# Side-chain choices for a nanobody against YbaK

This site on the Cys-tRNA(Pro)/Cys-tRNA(Cys) deacylase YbaK mixes nonpolar side chains with charged groups and exposed backbone. A binder has to cover the greasy surface while replacing the hydrogen bonds that polar atoms lose as water leaves. Every structure here is predicted, and every binding verdict is computed from those models rather than measured.

Target sequence: MSTPASPAPEPVERPADGSDPHARVRDAAAERGLDIEIRQRPAAHSLHEAAALLGLDPSGIVKTLVVKRSDDTFLFALIPGGRKISWPKLRALVGVNRLKLPDPAVALAATGYERGTIVPIGSTTAWPVFADETIRGRRIAMGAGAHGYSLFVDGDALISAYDATVADISEPE

Starting nanobody: QLQLVESGGGLVQAGGSMRLSCAASRNTGDDFVGWHRQAPGKQRELVAKILAEFTEYADSVKGRFTISRDNTKNTVYLQMNSLKVEDTAVYYCAAYDWKAAKKYWGQGTQVTVSS

Predicted starting complex, target first:
């Protein structure tokens, strides 16, 4: 017996009264000339669940991972679902001996985003973006800065808007 | 404050070569450094960037342009070969300072390719 399907995600329009809970993300995207769409969806507890709710293959969702360098600076790694950071490749690319994923509290302080909502768009600090090469040429889903929402954007437009460094930085999970 | 000074621009005939230099006020060996260009009436676009030993090029210049770095001179170069009229632009050096979390720009150098 199957459970009822969740409602299809619907686009979220910017409210006219200035009470937009996504104002930070929308304003940052507009500042860079980046066209985005935000859709509300049921709560998801994993990338695979979010993909299913959006009707996407997991690779259609791109994770924004906050990575800490040893000198208390950070970068964003954009990694599609079903893949993980290849630490040797990323260290070689960045030219450093150590990189690590920080605790959620450190990531929140560095970006202004809670775990599960992180996106480079609207981060409180404009950390460099490193994009896995597999996101080129695709429309992708990402965090939207708030739980219960997903952001859609053209991958090439995001790369251009954030001057992202595009390289092979991932491996299969 | 990171300061960047471009040099090496000028007039060159199509098919020719030219090397641009970007001198930095400090060692930028662990920073992004790149070249952008802006042609009249167009938006500024990335031409090439370097981080550590990684290099990246715009499709329009691949195989013709080479970015390189000499950390002993705090200088990044752009070697431009097989120049085309459409390469005519102001070329800007840019560097991202990790600590400041900021991109810094030079003042630009004009490259003009005549037919």
């Amino acid at each position: 017996m199957s459970t009822p399907a969740s409602p299809a995600p619907e686009p979220v329009e910017r409210p006219a009264d200035g009470s937009d809970p996504h104002a930070r993300v929308r304003d940052a995207a507009a500042e860079r000339g980046l066209d985005i769409e935000i859709r509300q969806r049921p709560a998801a507890h994993s990338l695979h669940e979010a993909a299913a709710l959006l009707g996407l293959d997991p690779s259609g969702i791109v994770k924004t991972l906050v990575v800490k360098r040893s000198d208390d600076t950070f970068l964003f790694a954009l990694i599609p679902g079903g893949r993980k950071i290849s630490w040797p490749k990323l260290r070689a690319l960045v030219g450093v001996n150590r990189l690590k994923l920080p605790d959620p509290a450190v990531a929140l302080a560095a970006t202004g985003y809670e775990r599960g909502t992180i996106v480079p768009i609207g981060s409180t600090t404009a950390w460099p973006v490193f994009a896995d090469e597999t996101i080129r040429g695709r429309r992708i889903a990402m965090g939207a800065g708030a739980h219960g929402y997903s952001l859609f954007v053209d991958g090439d437009a995001l790369i251009s808007a954030y001057d992202a460094t595009v390289a092979d930085i991932s491996e299969p999970e | 404050q990171l300061q960047l000074v471009e040099s090496g621009g000028g007039l060159v005939q199509a098919g020719g070569s030219m090397r641009l230099s970007c001198a930095a006020s400090r060692n930028t060996g662990d920073d992004f450094v790149g070249w952008h260009r802006q042609a009249p009436g167009k938006q500024r676009e990335l031409v090439a960037k370097i981080l550590a030993e990684f290099t990246e090029y715009a499709d329009s210049v691949k195989g013709r342009f080479t970015i390189s770095r000499d950390n002993t001179k705090n200088t990044v170069y752009l070697q431009m070969n097989s120049l085309k009229v459409e390469d005519t632009a102001v070329y800007y050096c840019a560097a991202y300072d990790w600590k400041a979390a900021k991109k810094y720009w030079g003042q630009g150098t004009q490259v003009t390719v005549s037919s």

Numbering runs sequentially along each chain and follows no antibody scheme. Each design is compared with the template, meaning the best design so far.

## Phe32Tyr

Q: The binder's Phe32, in CDR1, rests against target Pro128, Phe130 and Thr165. If Phe32Tyr were the only difference from the template, would binding remain the same?

A: No, it is predicted to fall sharply, and the template stays. No reliable binding geometry emerges. The added hydroxyl may be costly to bury beside proline and phenylalanine.

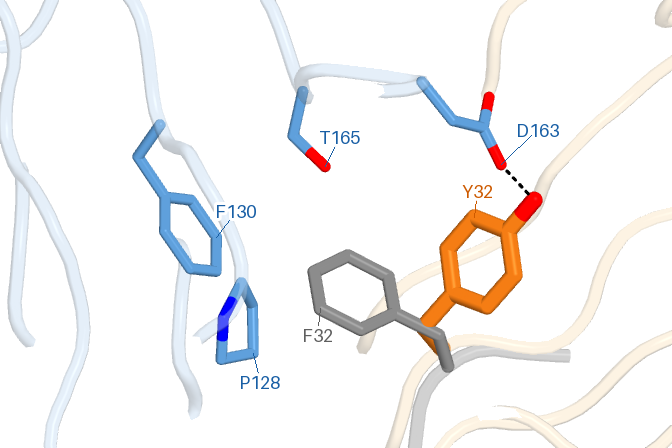
Phe32Tyr, with the old side chain gray, the new one orange, and target Pro128, Phe130, Asp163 and Thr165 blue. Each close-up shows one of several predicted models, with close polar atoms joined by dashes; a bond that most other predictions lack is treated as absent in the text.

## Trp98Tyr

Q: In CDR3, binder Trp98 touches target Arg69, Thr73, Leu75, Pro128 and Phe130. What would you expect Trp98Tyr to do to binding?

A: Probably weaken it greatly, so tryptophan stays. The model cannot place this design with confidence. Tyrosine's single ring likely spans too little of this broad patch.

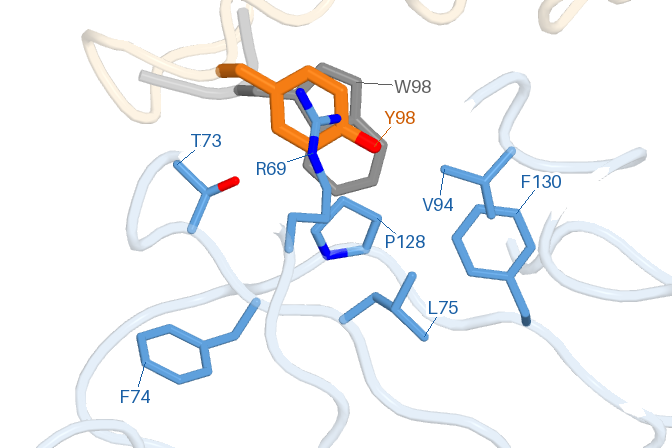
Trp98Tyr laid onto the template's pose, near target Arg69, Leu75, Pro128 and Phe130.

## Glu56Gln

Q: Binder Glu56, in CDR2, forms a salt bridge with target Arg136. Does the Glu56Gln design bind more tightly or more loosely than the template?

A: More tightly, by prediction, and it becomes the template. Gln56 gives up the salt bridge and grazes target Ala164, Thr165 and Val166, while binder Tyr96 gains packing against target Ala126. A neutral amide may be easier than a carboxylate to strip of water beside this strand.

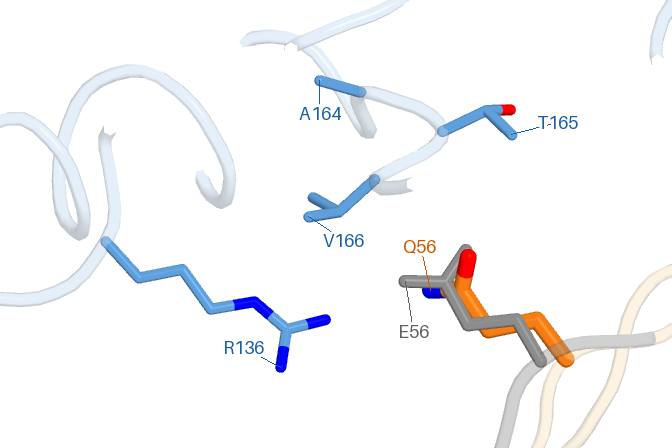
Glu56Gln with target Arg136, Ala164, Thr165 and Val166.

## Lys49Arg

Q: Binder Lys49, in CDR2, pairs with the charge of target Asp163, hydrogen-bonds to its backbone, and both touches and hydrogen-bonds to Thr165. Would Lys49Arg be expected to raise or lower binding?

A: Lower it, most likely, so lysine stays. Arginine keeps the polar links and also reaches the target's Ala164 backbone, but leans on Asp163 in place of Thr165. Binder Tyr96 loses its packing against target Ala126, suggesting that the bulkier group shifts the fit.

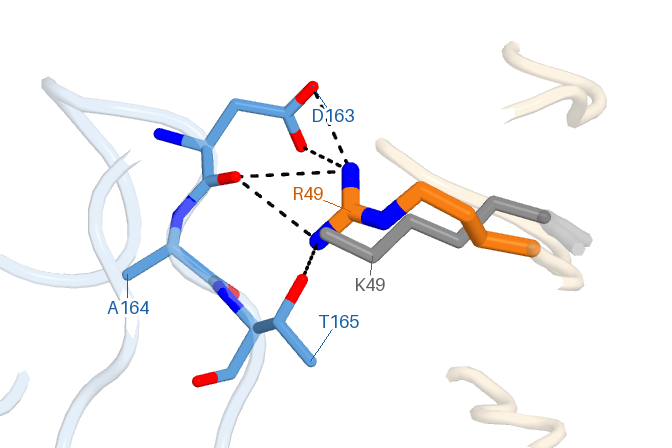
Lys49Arg with target Asp163, Ala164 and Thr165.

## Phe54Asn and Asp97Glu

Q: Binder Phe54, in CDR2, lies against target Leu93 and Thr165, while binder Asp97, in CDR3, has no steady partner on the target. How does a design with Phe54Asn and Asp97Glu bind compared with the template?

A: It is predicted to bind more tightly, and both substitutions carry forward. Asn54 touches target Leu93 and hydrogen-bonds to the backbone of Ala92 and Leu93, while Glu97 makes no lasting contact. Binder Trp98 gains contact with target Trp127 and a hydrogen bond to the Phe74 backbone. An amide plausibly suits this helix end, but neither substitution is tested alone.

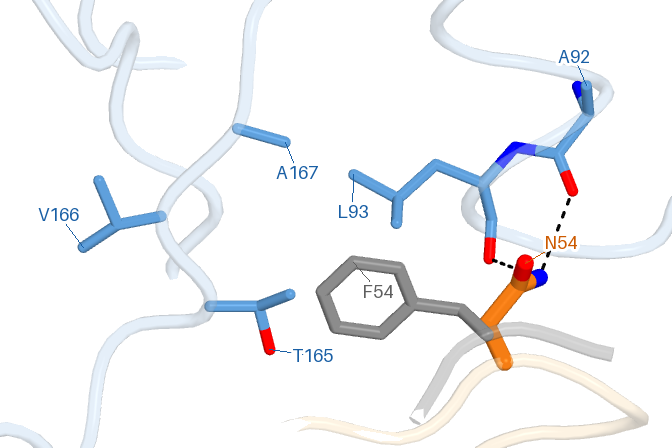
Phe54Asn with target Ala92, Leu93 and Thr165.

## Phe32Tyr on the current template

Q: Binder Phe32 now touches target Pro128 and Phe130. How does binding shift, if at all, with Phe32Tyr?

A: Predicted binding shifts far downward, and the template holds. Tyr32 only brushes target Asp163, and binder Lys49 and Trp98 both lose contacts. Again, the hydroxyl seems ill suited to this nonpolar spot.

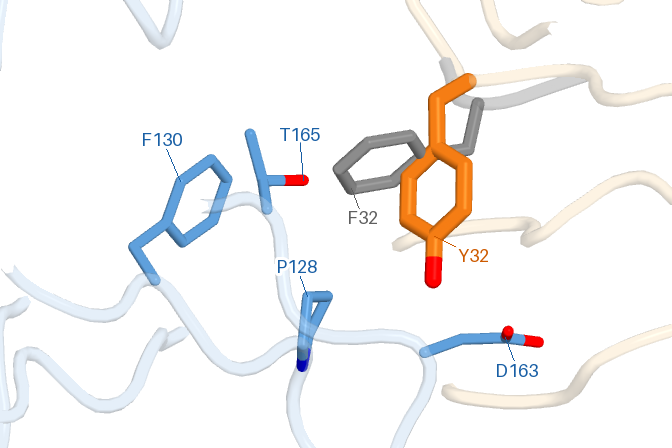
Phe32Tyr with target Pro128, Phe130, Asp163 and Thr165.

## Asp31Pro and Lys49Ser

Q: Binder Asp31, in CDR1, has no steady target contact, while Lys49 engages target Asp163, Ala164 and Thr165. If Asp31Pro and Lys49Ser were the only differences, would binding remain the same?

A: No, a large decrease is predicted, and neither is kept. The model finds no dependable complex. Serine cannot form the salt bridge, and proline may distort the loop, but their effects cannot be separated.

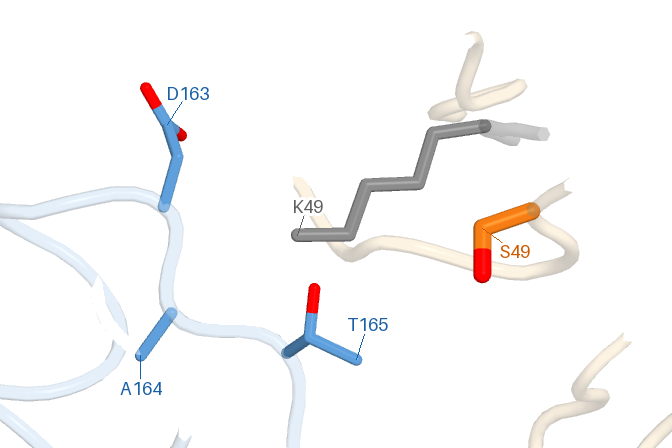
Lys49Ser with target Asp163, Ala164 and Thr165.

## Lys49Leu

Q: Besides its salt bridge, binder Lys49 hydrogen-bonds to target Thr165 and the backbone of Asp163 and Ala164. What would you expect from Lys49Leu?

A: Probably much weaker binding, so the template stands. Leucine merely skims target Thr165, and binder Trp98 loses its links to target Phe74 and Trp127. A hydrocarbon apparently cannot stand in for an ammonium group among these oxygens.

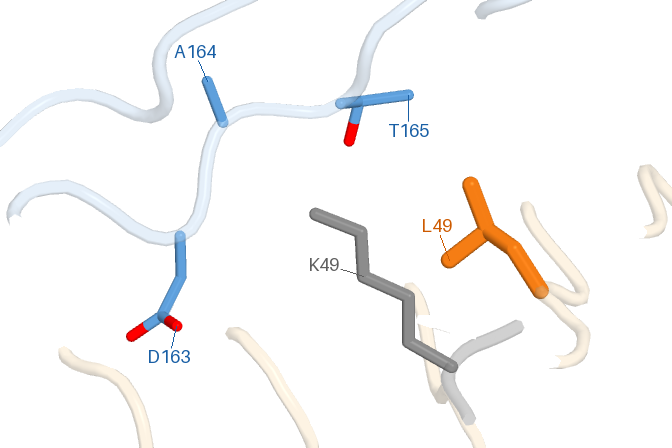
Lys49Leu with target Asp163, Ala164 and Thr165.

## Lys49Ser and Gln56Leu

Q: Binder Lys49 holds the target's Asp163 region, and binder Gln56 now touches target Thr165 and hydrogen-bonds to the Val166 backbone. With Lys49Ser and Gln56Leu, is binding tighter or looser?

A: Far looser, by prediction, and both are dropped. The binder's placement is uncertain. Removing a charge and an amide probably leaves this polar stretch short of partners, though each substitution's share is unknown.

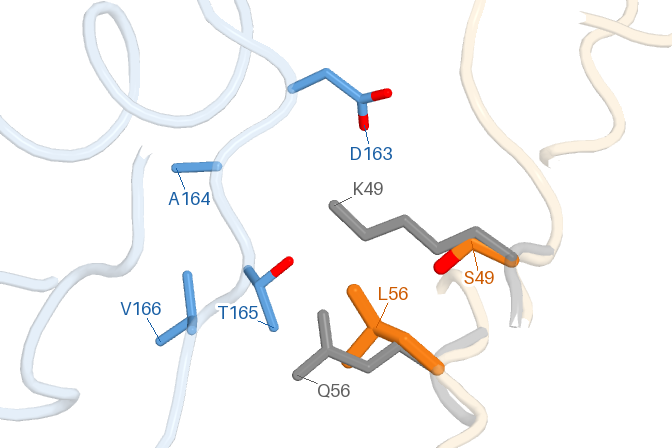
Lys49Ser and Gln56Leu laid onto the template's pose, with target Asp163 through Val166.

## Ala101Leu

Q: Binder Ala101, in CDR3, sits against target Trp127. Would Ala101Leu be expected to raise or lower binding?

A: Most likely lower it a great deal, so alanine stays. Leucine still touches target Trp127 and adds Thr125, while binder Trp98 reaches target Val94. These added contacts do not explain the loss, though crowding is possible.

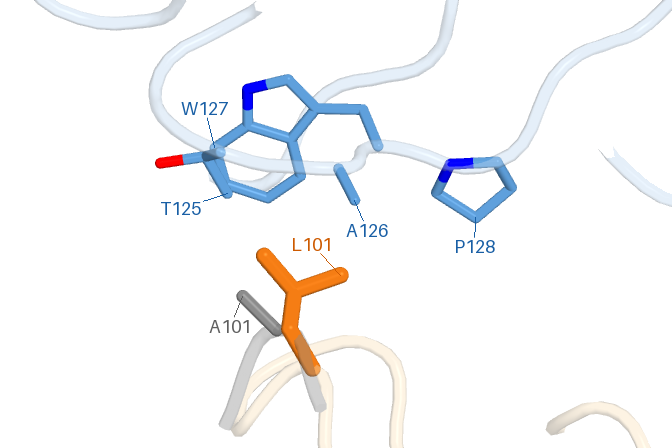
Ala101Leu with target Thr125 through Pro128.

## Trp98Phe

Q: Binder Trp98 spans target Arg69, Thr73, Leu75, Trp127, Pro128 and Phe130, and hydrogen-bonds to the Phe74 backbone. How does the Trp98Phe design compare with the template?

A: It is predicted to bind more weakly and is set aside. Phenylalanine retains only target Arg69 and Pro128. Aromatic character alone seems insufficient without the reach of tryptophan's fused rings.

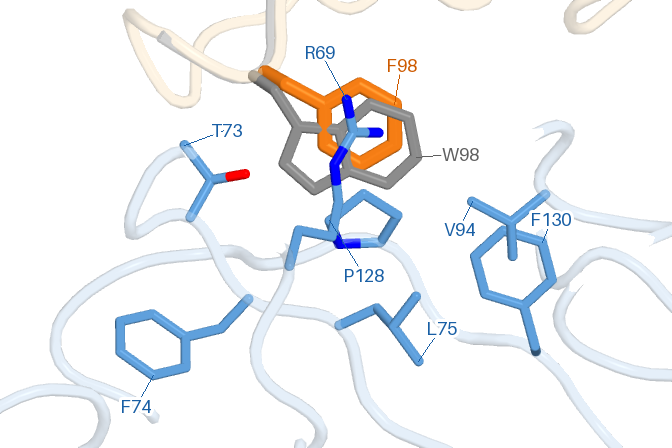
Trp98Phe with target Arg69, Phe74, Leu75, Pro128 and Phe130.

## Trp98Thr

Q: Binder Trp98 bridges the target's Leu75 strand and Pro128 loop. How does binding shift, if at all, with Trp98Thr?

A: It shifts steeply downward in the prediction, leaving the template unchanged. No trustworthy arrangement appears. Small, polar threonine presumably leaves most of the patch uncovered.

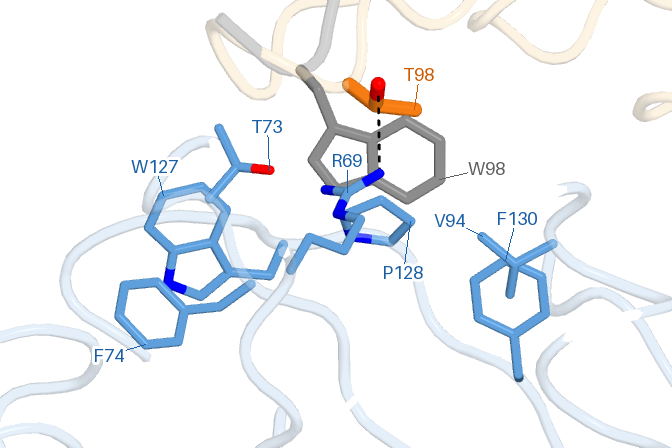
Trp98Thr with target Arg69, Thr73, Trp127, Pro128 and Phe130.

## Lys49Tyr and Gln56Leu

Q: Binder Lys49 and Gln56 together bond to the target from Asp163 to Val166. If Lys49Tyr and Gln56Leu were the only differences, would binding remain the same?

A: No, computed binding drops heavily, and neither carries forward. The complex is too uncertain to assign contacts. Losing lysine's charge is a plausible cause, but leucine may contribute.

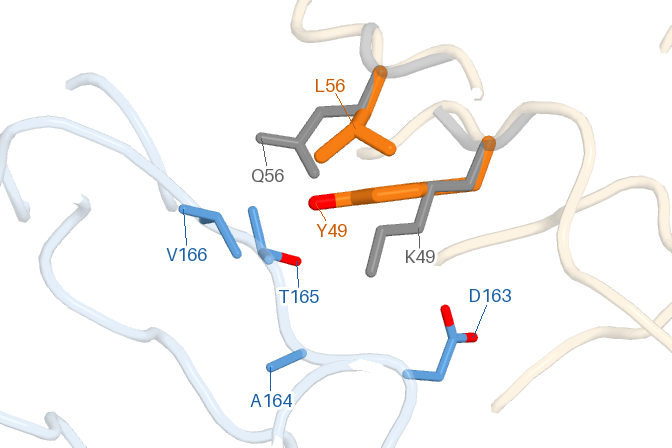
Lys49Tyr and Gln56Leu laid onto the template's pose, with target Asp163 through Val166.

## Gln56Met and Tyr96Thr

Q: Binder Gln56 meets target Thr165 and Val166. Binder Tyr96, in CDR3, rests on target Ala126 and Pro128 and hydrogen-bonds to the Ala126 backbone. What would you expect from Gln56Met with Tyr96Thr?

A: Probably far weaker binding, so the template remains. Met56 touches target Thr165 but lacks the backbone bond, and Thr96 has no steady contact. Binder Lys49 loses some packing, and Trp98 trades target Trp127 for Val94. Either substitution could be responsible, since each removes a hydrogen bond.

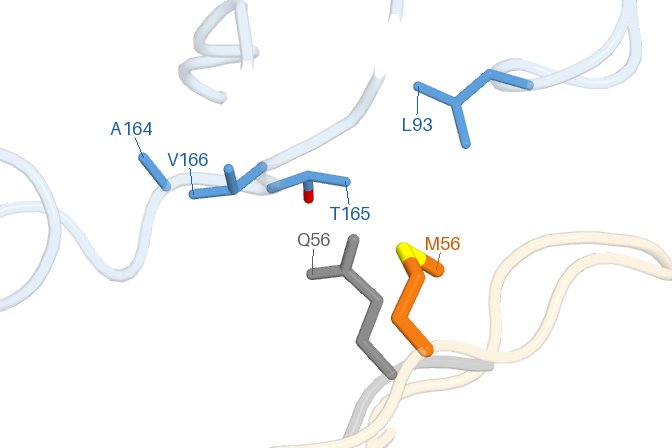
Gln56Met with target Leu93, Ala164, Thr165 and Val166.

## Asn54Ser

Q: Binder Asn54 hydrogen-bonds to the backbone of target Ala92 and Leu93. Does the Asn54Ser design bind more tightly or more loosely?

A: Neither; it is predicted to bind about as well, and asparagine stays. Serine still touches and bonds to Leu93, while binder Lys99 gains contact with target Asp71. The Ala92 bond appears dispensable.

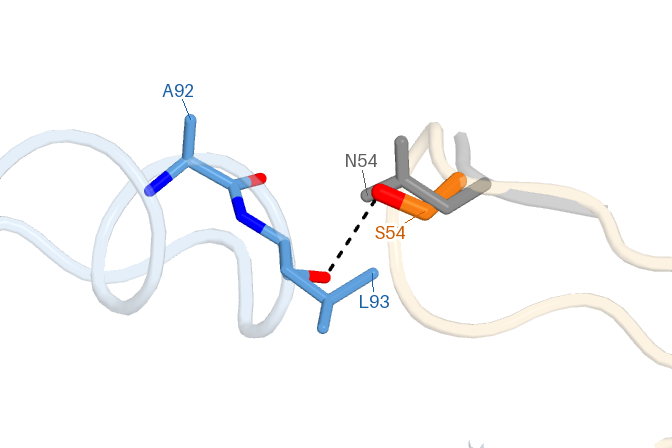
Asn54Ser with target Ala92 and Leu93.

## Phe32Ile

Q: Binder Phe32 lies against target Pro128 and Phe130. Would Phe32Ile be expected to raise or lower binding?

A: Raise it, most likely, and this design becomes the template. Isoleucine touches only Pro128. Binder Trp98 gains target Val94 but loses Trp127 and the Phe74 backbone bond. The contacts alone do not explain the gain; a smaller nonpolar side chain may let its neighbours settle more comfortably.

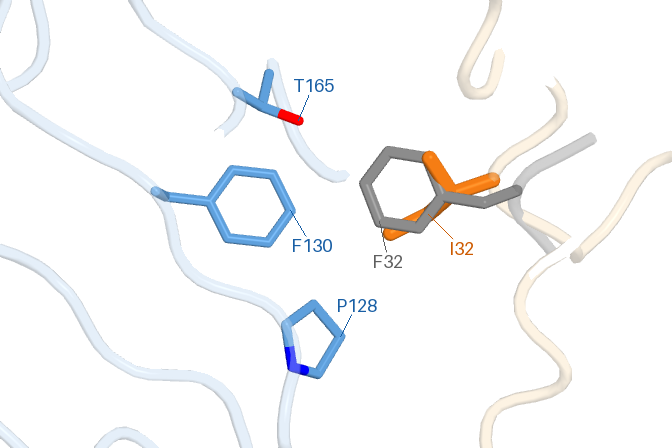
Phe32Ile with target Pro128, Phe130 and Thr165.

## Asn54Gln

Q: Binder Asn54 still bonds to the target helix at Ala92 and Leu93. How does the Asn54Gln design bind compared with the template?

A: About the same, by prediction, so the template stays. Glutamine touches Leu93 but makes neither backbone bond, suggesting that these bonds add little net benefit.

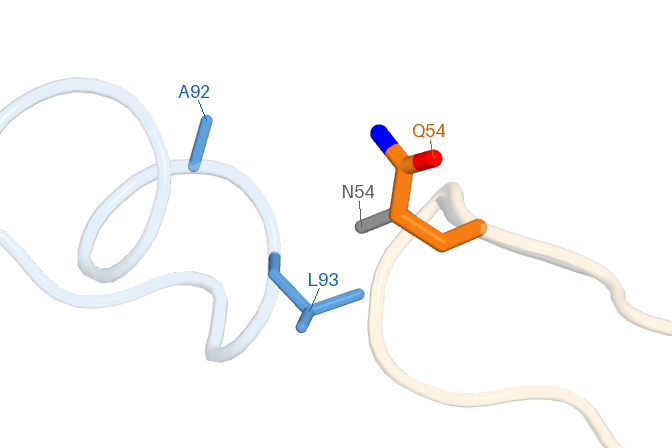
Asn54Gln with target Ala92 and Leu93.

## The resulting design

The best design overall carries Phe32Ile, Phe54Asn, Glu56Gln and Asp97Glu, and is predicted to bind far better than the starting nanobody.

Final sequence: QLQLVESGGGLVQAGGSMRLSCAASRNTGDDIVGWHRQAPGKQRELVAKILAENTQYADSVKGRFTISRDNTKNTVYLQMNSLKVEDTAVYYCAAYEWKAAKKYWGQGTQVTVSS

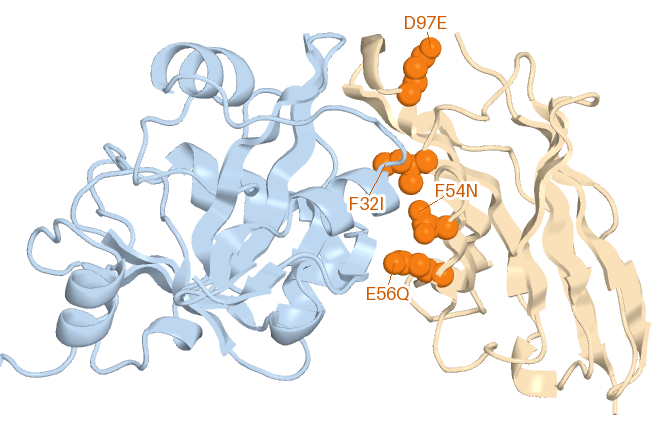
The whole final complex, with the target pale blue, the binder pale orange and the side chains that differ from the start as orange spheres.

## What this target wants from a binder

The predictions favor two anchors on the binder. Tryptophan at 98 covers the patch around target Leu75, Pro128 and Phe130, and lysine at 49 supplies charge and hydrogen bonds around target Asp163 and Thr165. Even their close relatives, phenylalanine and arginine respectively, lower predicted binding.

Around these anchors, the models prefer nonpolar isoleucine at binder position 32, small alanine at 101 and neutral glutamine at 56, which can bond to the target's backbone. Binder Tyr96 looks worth keeping, although it is only changed as part of a pair. Position 54 accepts asparagine, serine or glutamine about equally.

The predictions argue against tyrosine at 32, leucine at 101, a smaller side chain at 98 or an uncharged one at 49. They also caution against choosing a side chain simply because it touches more of the target.